Scientist: The target is an AIG2-like gamma-glutamyl cyclotransferase from Gammaproteobacteria, or possibly one domain of it: MDWYFAYGSNMNPARMQARGLMVLEAMPGCLPGYSLCFNKRAMDRAPGRAYANIRHARQDQVEGVLYRLQDAGEIAKLDHFEGTPIYYSRECLPVMTAHGVQAAWVYIANPAFREEGLLPSKDYLAHLLAGRELLSEAYWSALAALPVHPD

The starting binder is a nanobody: QVQLVETGGGLVQAGGSLRLSCAASGNIIIPTRMGWYRQAPGKQRELVAAISYRGRTDYADSVQGRFTISRDNAKNAVYLQMNSLTPEDTAVYFCNARIINFNVPEGTEDYWGQGTQVTVSS

Predicted starting complex, target first:
């Protein structure tokens, strides 16, 4: 599987570059039946902060960037940054694009590291906002209006 | 290497129309934003119009309502329909594309065409 769907900070191209990912293609993608949430506990920060996750939501969808990685082994670089299999697991899910449905890796937080009532930091949310050119304006505006953790 | 090829410039009478075209070619991951800038002699290069991959447009105030930007994502191409041209629109018009590039720290890079002359005579 060469395809990876980013709905979190990896929508920022600078983040993907800094993590050493070799990418051949990118396009907008949509994952229907899920909603974006911020309930993955940030283990490397003070309490109260979260990273992005998705959860089932029948009437909702998650927008993001679908990347074709250089080869099937490239996803292992991301496993390191996601703390897989401990913090996040990856699932193969159907992602909708303008060119049809593409099966892709998607990181989903393991239940043991989920906590409700958390907020993303301003700096973390900025990575998601950097995806603006590939997100719908309504989706981006909703992200821009999200509450952030007070520093 | 990424190249931008512009066509459609030239000489036109005031009140006339022109259509500029630009296509990006080479090893392209995705052009997240494409647009047109212009530069008249002795002036700074200024934005004319830009369009995101998803179709969000931005126009300079001076061209709003007269110019229309569009793009064809399958061709990595951007177009500028210029109507009701005046001598003040005379400039070299440059195509711009912001393209994902994981060889630079920003993860994106701006590419520019060589420019095409647009001259509007009174």
């Amino acid at each position: 599987m060469d395809w990876y769907f980013a709905y979190g900070s990896n929508m920022n191209p600078a983040r993907m570059q800094a993590r050493g990912l070799m990418v051949l293609e990118a396009m907008p993608g949509c994952l229907p039946g899920y909603s974006l949430c911020f309930n993955k506990r940030a283990m490397d920060r003070a309490p109260g902060r979260a990273y992005a996750n998705i959860r089932h939501a029948r009437q909702d969808q998650v927008e993001g960037v679908l990347y074709r990685l250089q080869d099937a082994g490239e996803i292992a670089k991301l496993d390191h940054f996601e703390g897989t299999p401990i913090y996040y697991s990856r699932e193969c899910l159907p992602v909708m694009t303008a060119h049809g449905v593409q099966a892709a890796w998607v990181y989903i937080a393991n239940p043991a590291f989920r906590e409700e009532g958390l907020l993303p930091s301003k700096d973390y949310l900025a990575h998601l906002l950097a995806g603006r050119e590939l997100l719908s304006e309504a989706y981006w505006s909703a992200l821009a209006a999200l509450p952030v953790h007070p520093d | 290497q990424v190249q931008l090829v512009e066509t459609g410039g030239g000489l036109v009478q005031a009140g006339g129309s022109l259509r500029l075209s630009c296509a990006a070619s080479g090893n392209i991951i995705i052009p997240t934003r494409m647009g047109w800038y212009r530069q008249a002699p002795g002036k700074q290069r200024e934005l004319v119009a830009a369009i995101s991959y998803r179709g969000r447009t931005d126009y300079a105030d001076s061209v709003q309502g007269r110019f229309t930007i569009s793009r064809d994502n399958a061709k990595n191409a951007v177009y500028l329909q210029m109507n009701s041209l005046t001598p003040e629109d005379t400039a070299v018009y440059f195509c711009n594309a912001r393209i994902i590039n994981f060889n630079v720290p920003e993860g994106t890079e701006d590419y520019w065409g060589q420019g095409t002359q647009v001259t509007v005579s009174s």

How does it sit?

Colleague: Every structure and outcome here is a computed prediction, not an experimental result. Numbering runs sequentially along each chain, without an antibody scheme.

In the binder's CDR1, Ile29 lies along target residues Val23 to Ala26, Thr32 meets target Glu133 and Leu134, and Arg33 forms a salt bridge with that glutamate. CDR2 covers the target's Pro28 and its stretch from Arg132 to Glu137. In CDR3, Phe102 rests against the target helix bearing Pro13, Met16 and Gln17.

Scientist: The first trial is E109A. True or false: the variant and the starting design bind about equally?

Colleague: False; the variant is predicted to bind better and becomes the incumbent, the design that mutations are made on and compared with. Position 109 in CDR3 loses a negative charge, but neither glutamate nor alanine keeps in contact with the target, so the contacts don't explain the gain.

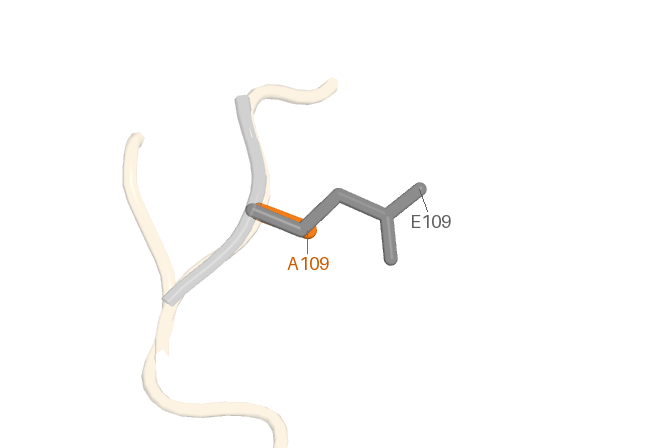
E109A in close-up, with the old side chain gray and the new one orange; target residues, otherwise blue, are too distant to draw. The close-ups each come from a single predicted structure, whose polar contacts are dashed; a bond that most other predictions lack is treated as absent in the text.

Scientist: Would P31I tighten or loosen the grip on the target?

Colleague: Loosen it greatly, by prediction. Neither residue at this CDR1 position holds the target steadily. Elsewhere, binder Ile29 leaves target Ala26, binder Thr32 leaves target Leu134, and binder Arg54 loses its salt bridge to target Glu63, although binder Asn103 gains contacts. Proline may support the loop's shape in this design.

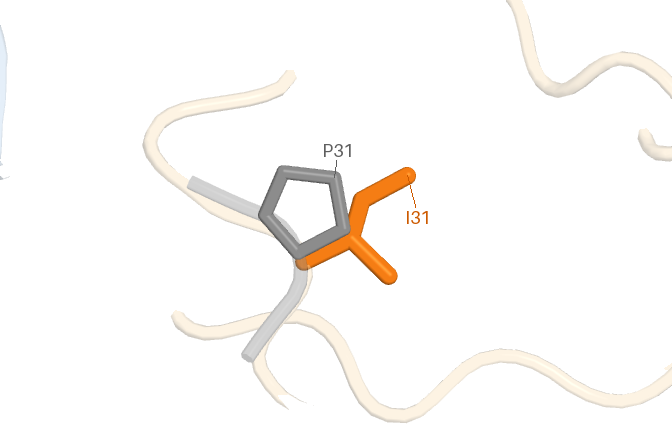
P31I, with no target residue near enough to draw.

Scientist: How would I28V/Y53R/R54F change engagement with the target?

Colleague: It is expected to weaken it sharply, leaving no reliable pose. In the incumbent, Tyr53 and Arg54 both lie against target Pro28 and Leu134. That arginine also pairs with target Glu63 and hydrogen-bonds to the backbone of Leu134, which a phenylalanine side chain cannot do. Binder Ile28 has no lasting contact, so the CDR2 mutations are the likelier causes.

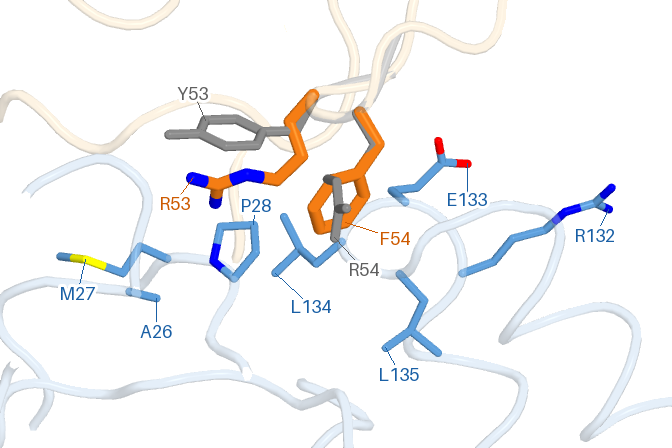
R54F and Y53R laid onto the earlier design's pose, with target Ala26 to Pro28 and Arg132 to Leu135.

Scientist: Is S52A worth making?

Colleague: Not for binding; little change is expected, and the incumbent stays. Serine and alanine at this CDR2 position both sit against target Glu133, suggesting the hydroxyl adds little.

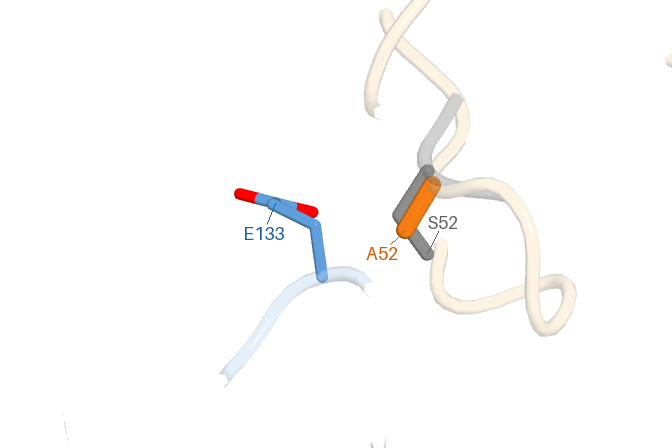
S52A beside target Glu133.

Scientist: Suppose I claim the F102Y variant and the incumbent bind about equally. True or false?

Colleague: False; its predicted binding is far worse. Tyrosine keeps target Pro13, Met16 and Val23, but trades Gln17 for Ala26 and Tyr67. Across the interface, binder Thr32 loses target Leu134, and binder Arg33 and Ser52 stop packing against target Glu133. Accommodating the added hydroxyl in this largely nonpolar patch may shift the whole binder.

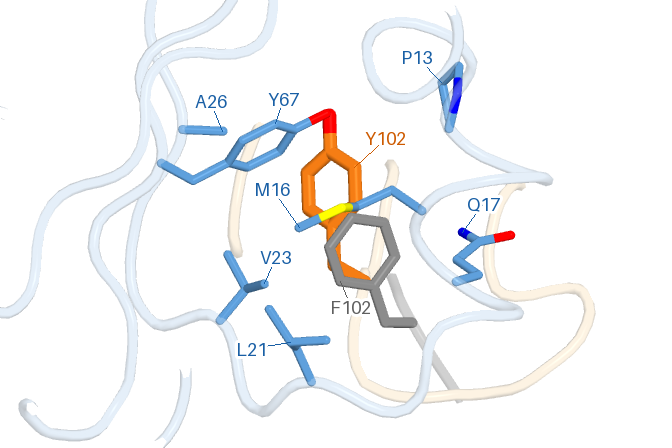
F102Y among target Pro13, Met16, Gln17, Val23, Ala26 and Tyr67.

Scientist: Would R56K/F102R/V104A make the grip tighter or looser?

Colleague: Much looser in the prediction, with no dependable placement. The incumbent's Arg56 forms salt bridges with target Glu133 and Glu137, while its Val104 only grazes target Gln17. Putting a charge where Phe102 meets nonpolar target side chains is plausibly costly, but this trial cannot separate the mutations.

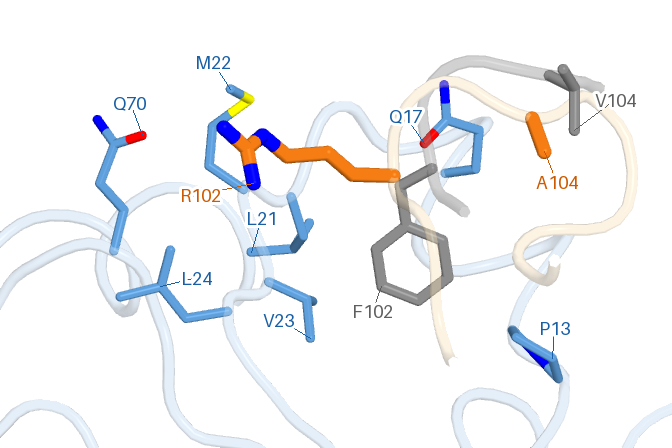
F102R and V104A with target Pro13, Gln17, Leu21 to Leu24 and Gln70.

Scientist: What would S52Y/I100T/V104H do to engagement?

Colleague: Weaken it severely, as modelled, and the pose becomes uncertain. Tyrosine may be too bulky where binder Ser52 meets target Glu133, and threonine offers target Pro13 less nonpolar surface than binder Ile100 does. Either could matter, as could the histidine at the edge of the interface.

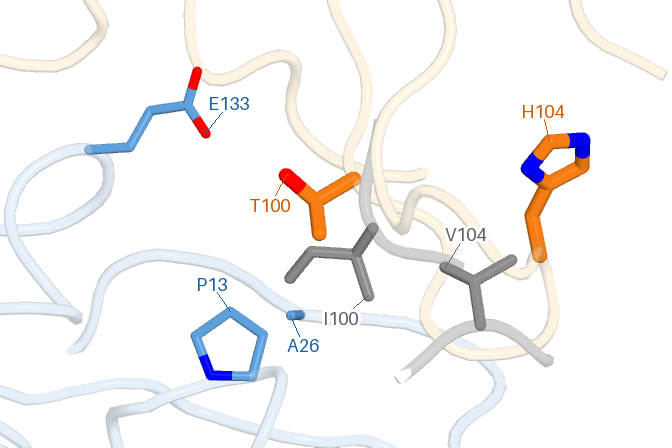
I100T and V104H with target Pro13, Ala26 and Glu133.

Scientist: What about T32L/F102M? Worth it?

Colleague: Probably not; binding is predicted to fall. Binder Leu32 retains target Leu134 but loses Glu133. Binder Met102 gives up target Pro13 and reaches Leu21 and Met22, while binder Ile29 comes away from target Val23, Leu24 and Glu25. A larger, nonpolar leucine may suit the spot beside a glutamate poorly, though neither mutation is isolated here.

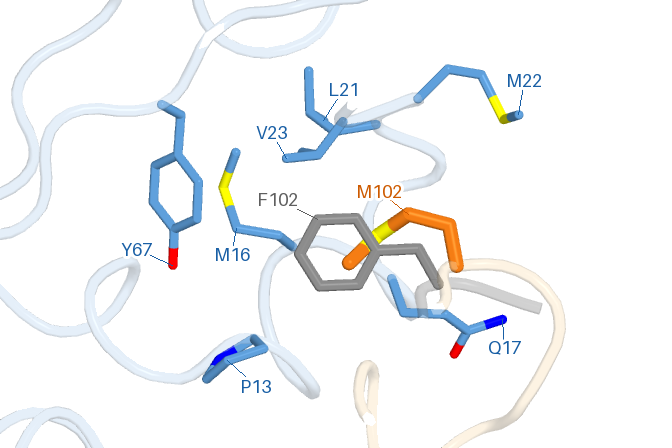
F102M among target Pro13, Met16, Gln17, Leu21 to Val23 and Tyr67.

Scientist: True or false: the I29K variant binds about as well as the incumbent?

Colleague: False; it is computed to bind far worse, and no trustworthy pose emerges. Binder Ile29 lies across target Val23, Leu24, Glu25 and Ala26. Lysine might seem a partner for that glutamate, but the result suggests this stretch prefers a branched, hydrophobic side chain.

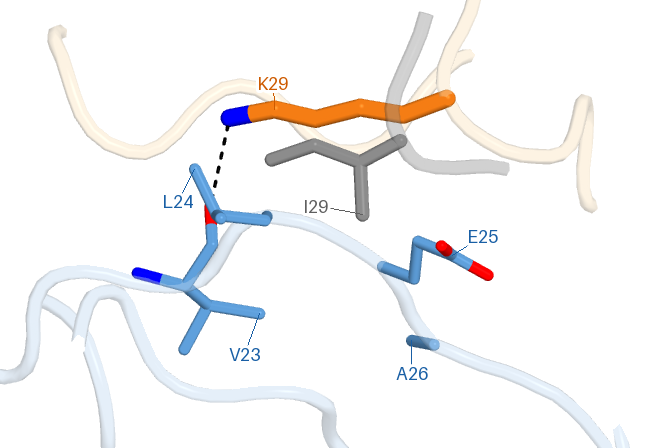
I29K beside target Val23, Leu24, Glu25 and Ala26.

Scientist: Would N101D/F102M tighten or loosen the hold?

Colleague: Tighten it, the prediction says, so both join E109A in the incumbent. Here binder Met102 keeps the phenylalanine's target partners, Pro13, Met16, Gln17 and Val23, as a flexible hydrophobic chain plausibly can. Binder position 101 makes no stable contact before or after, and binder Glu106 loses its backbone hydrogen bond with target Ala14. The contacts don't account for the gain, and neither mutation can take sole credit.

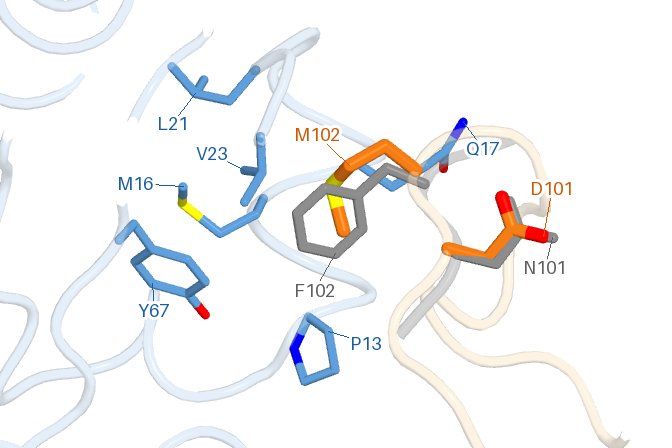
F102M and N101D with target Pro13, Met16, Gln17, Leu21, Val23 and Tyr67.

Scientist: How would T32A/Y53R/R54K affect engagement?

Colleague: Predicted engagement drops steeply, with no settled pose. Alanine shortens the side chain facing target Glu133 and Leu134, arginine replaces the ring against target Pro28, and lysine keeps the charge of binder Arg54 without its hydrogen-bonding geometry. Both variants containing Y53R fare badly, but both also change Arg54, so the cause stays unresolved.

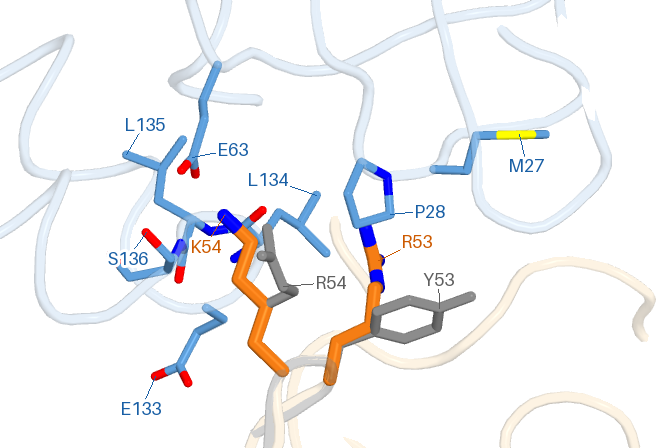
R54K and Y53R laid onto the earlier design's pose, with target Met27, Pro28, Glu63 and Glu133 to Ser136.

Scientist: Would P31I/S52A/D58E be worthwhile?

Colleague: Probably, yes. A gain in binding is predicted, and this becomes the incumbent. Binder Ala52 meets target Glu133 as serine does, and binder positions 31 and 58 still lack steady contacts. New backbone-to-backbone hydrogen bonds join binder Ile29 to target Ala26 and binder Arg54 to target Glu133. That glutamate also gains a hydrogen bond from binder Thr32, while losing its salt bridge with binder Arg56.

The loops may be settling differently. On an earlier incumbent, P31I alone is strongly unfavorable and S52A neutral, so context seems to matter. That doesn't establish D58E as the cause, since CDR3 has also changed.

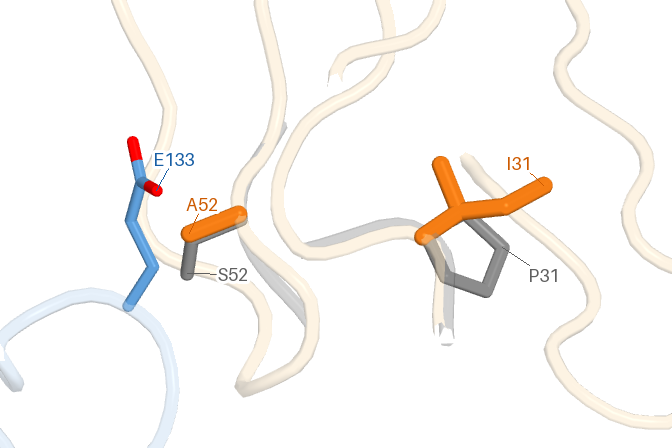
S52A and P31I with target Glu133.

Scientist: The G107I variant and the incumbent bind about equally. True or false?

Colleague: False; modelled binding is far worse. Glycine at this CDR3 position only brushes target Pro13, Ala14 and Gln17, whereas isoleucine presses against them, and binder Met102 and Asn103 add contacts too. But in CDR1, Ile29, Thr32 and Arg33 lose packing with target Ala26, Leu134 and Glu133, respectively. Extra bulk under one loop may lever another away.

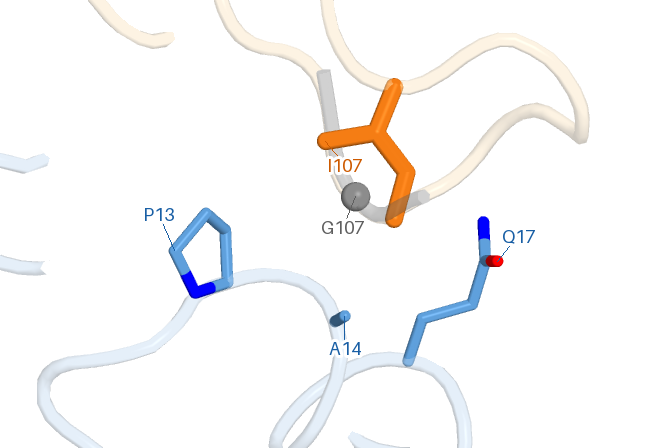
G107I beside target Pro13, Ala14 and Gln17.

Scientist: Does R33Y tighten the grip or loosen it?

Colleague: It is predicted to loosen it. Tyrosine cannot keep the salt bridge with target Glu133 and hardly reaches that residue. Binder Thr32 and Arg54 lose their hydrogen bonds to it as well, and Arg54 loses its bond to the backbone of target Leu134. Binder Arg56 regains its bridge to Glu133, apparently without making up the difference.

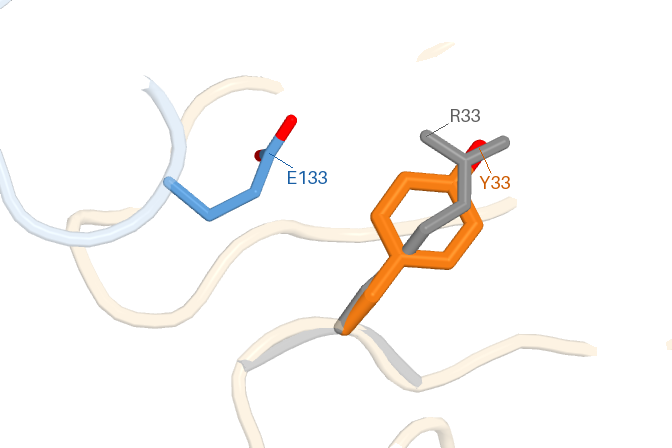
R33Y beside target Glu133.

Scientist: How would Y53F change the binder's engagement?

Colleague: It leaves predicted engagement about the same, so the incumbent keeps tyrosine. Either ring rests on target Pro28 and Leu134, which suggests the aromatic surface matters more than the hydroxyl.

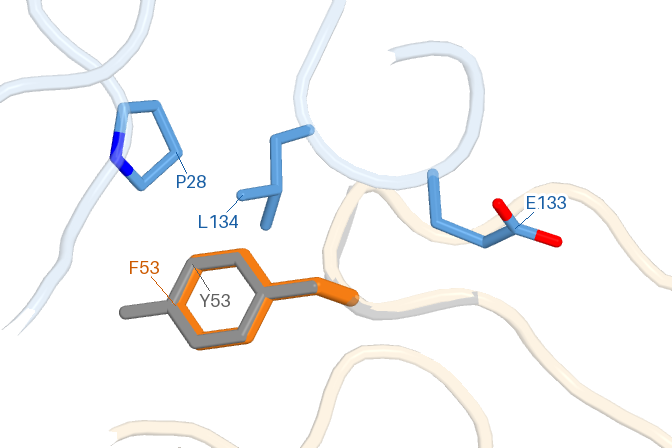
Y53F with target Pro28, Glu133 and Leu134.

Scientist: Is I29P/R33L/T108D worth it?

Colleague: Probably not; a large fall in binding is expected. Binder Pro29 keeps the backbone hydrogen bond with target Ala26 but no longer packs against it or Val23. Binder Leu33 cannot form the salt bridge to target Glu133, which also loses its hydrogen bonds with binder Thr32 and Arg54. Binder Asp108, like the threonine, only skims target Pro13. The losses around CDR1 seem to outweigh new contacts by binder Arg56 and Met102, though no single mutation can be blamed.

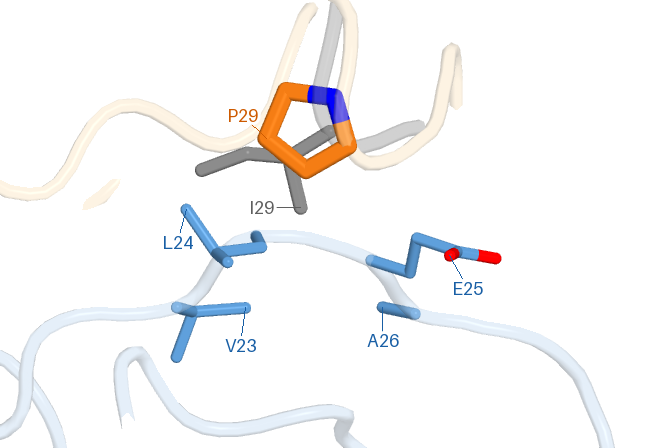
I29P beside target Val23, Leu24, Glu25 and Ala26.

Scientist: Which design is best overall?

Colleague: The one carrying P31I/S52A/D58E/N101D/F102M/E109A. It is predicted to bind far better than the start, with a confidently modelled interface: QVQLVETGGGLVQAGGSLRLSCAASGNIIIITRMGWYRQAPGKQRELVAAIAYRGRTEYADSVQGRFTISRDNAKNAVYLQMNSLTPEDTAVYFCNARIIDMNVPEGTADYWGQGTQVTVSS

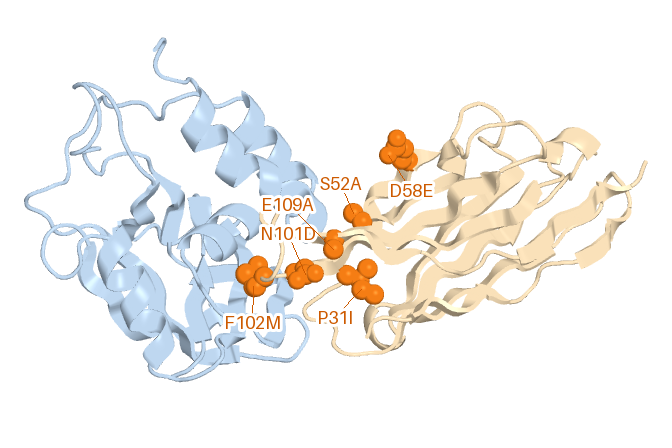
The whole final complex, with the target pale blue, the binder pale orange and side chains that differ from the start as orange spheres.

Scientist: So what does this target want from a binder?

Colleague: The predictions favor hydrophobic packing combined with a polar network around target Glu133. For packing, they favor isoleucine at binder position 29 along target Val23 to Ala26, and an aromatic ring at 53 against target Pro28 and Leu134. At binder position 102, methionine or phenylalanine suits the target's Pro13, Met16 and Val23 patch, with binder Ile100 alongside.

For the network, they favor keeping binder Thr32 and Arg33 on target Glu133, with a small serine or alanine at 52. The best design also retains Arg54, which reaches target Glu63 and the target backbone, and Arg56, which pairs with target Glu137, although neither is changed on its own.

They disfavor lysine at binder position 29, tyrosine at 102, bulk at 107, losing the arginine at 33, and replacing 53 and 54 together. Positions without steady contacts, such as 31 and 109, can still matter and need judging in context. Above all, avoid adding CDR3 contacts at the expense of CDR1's hold on the target.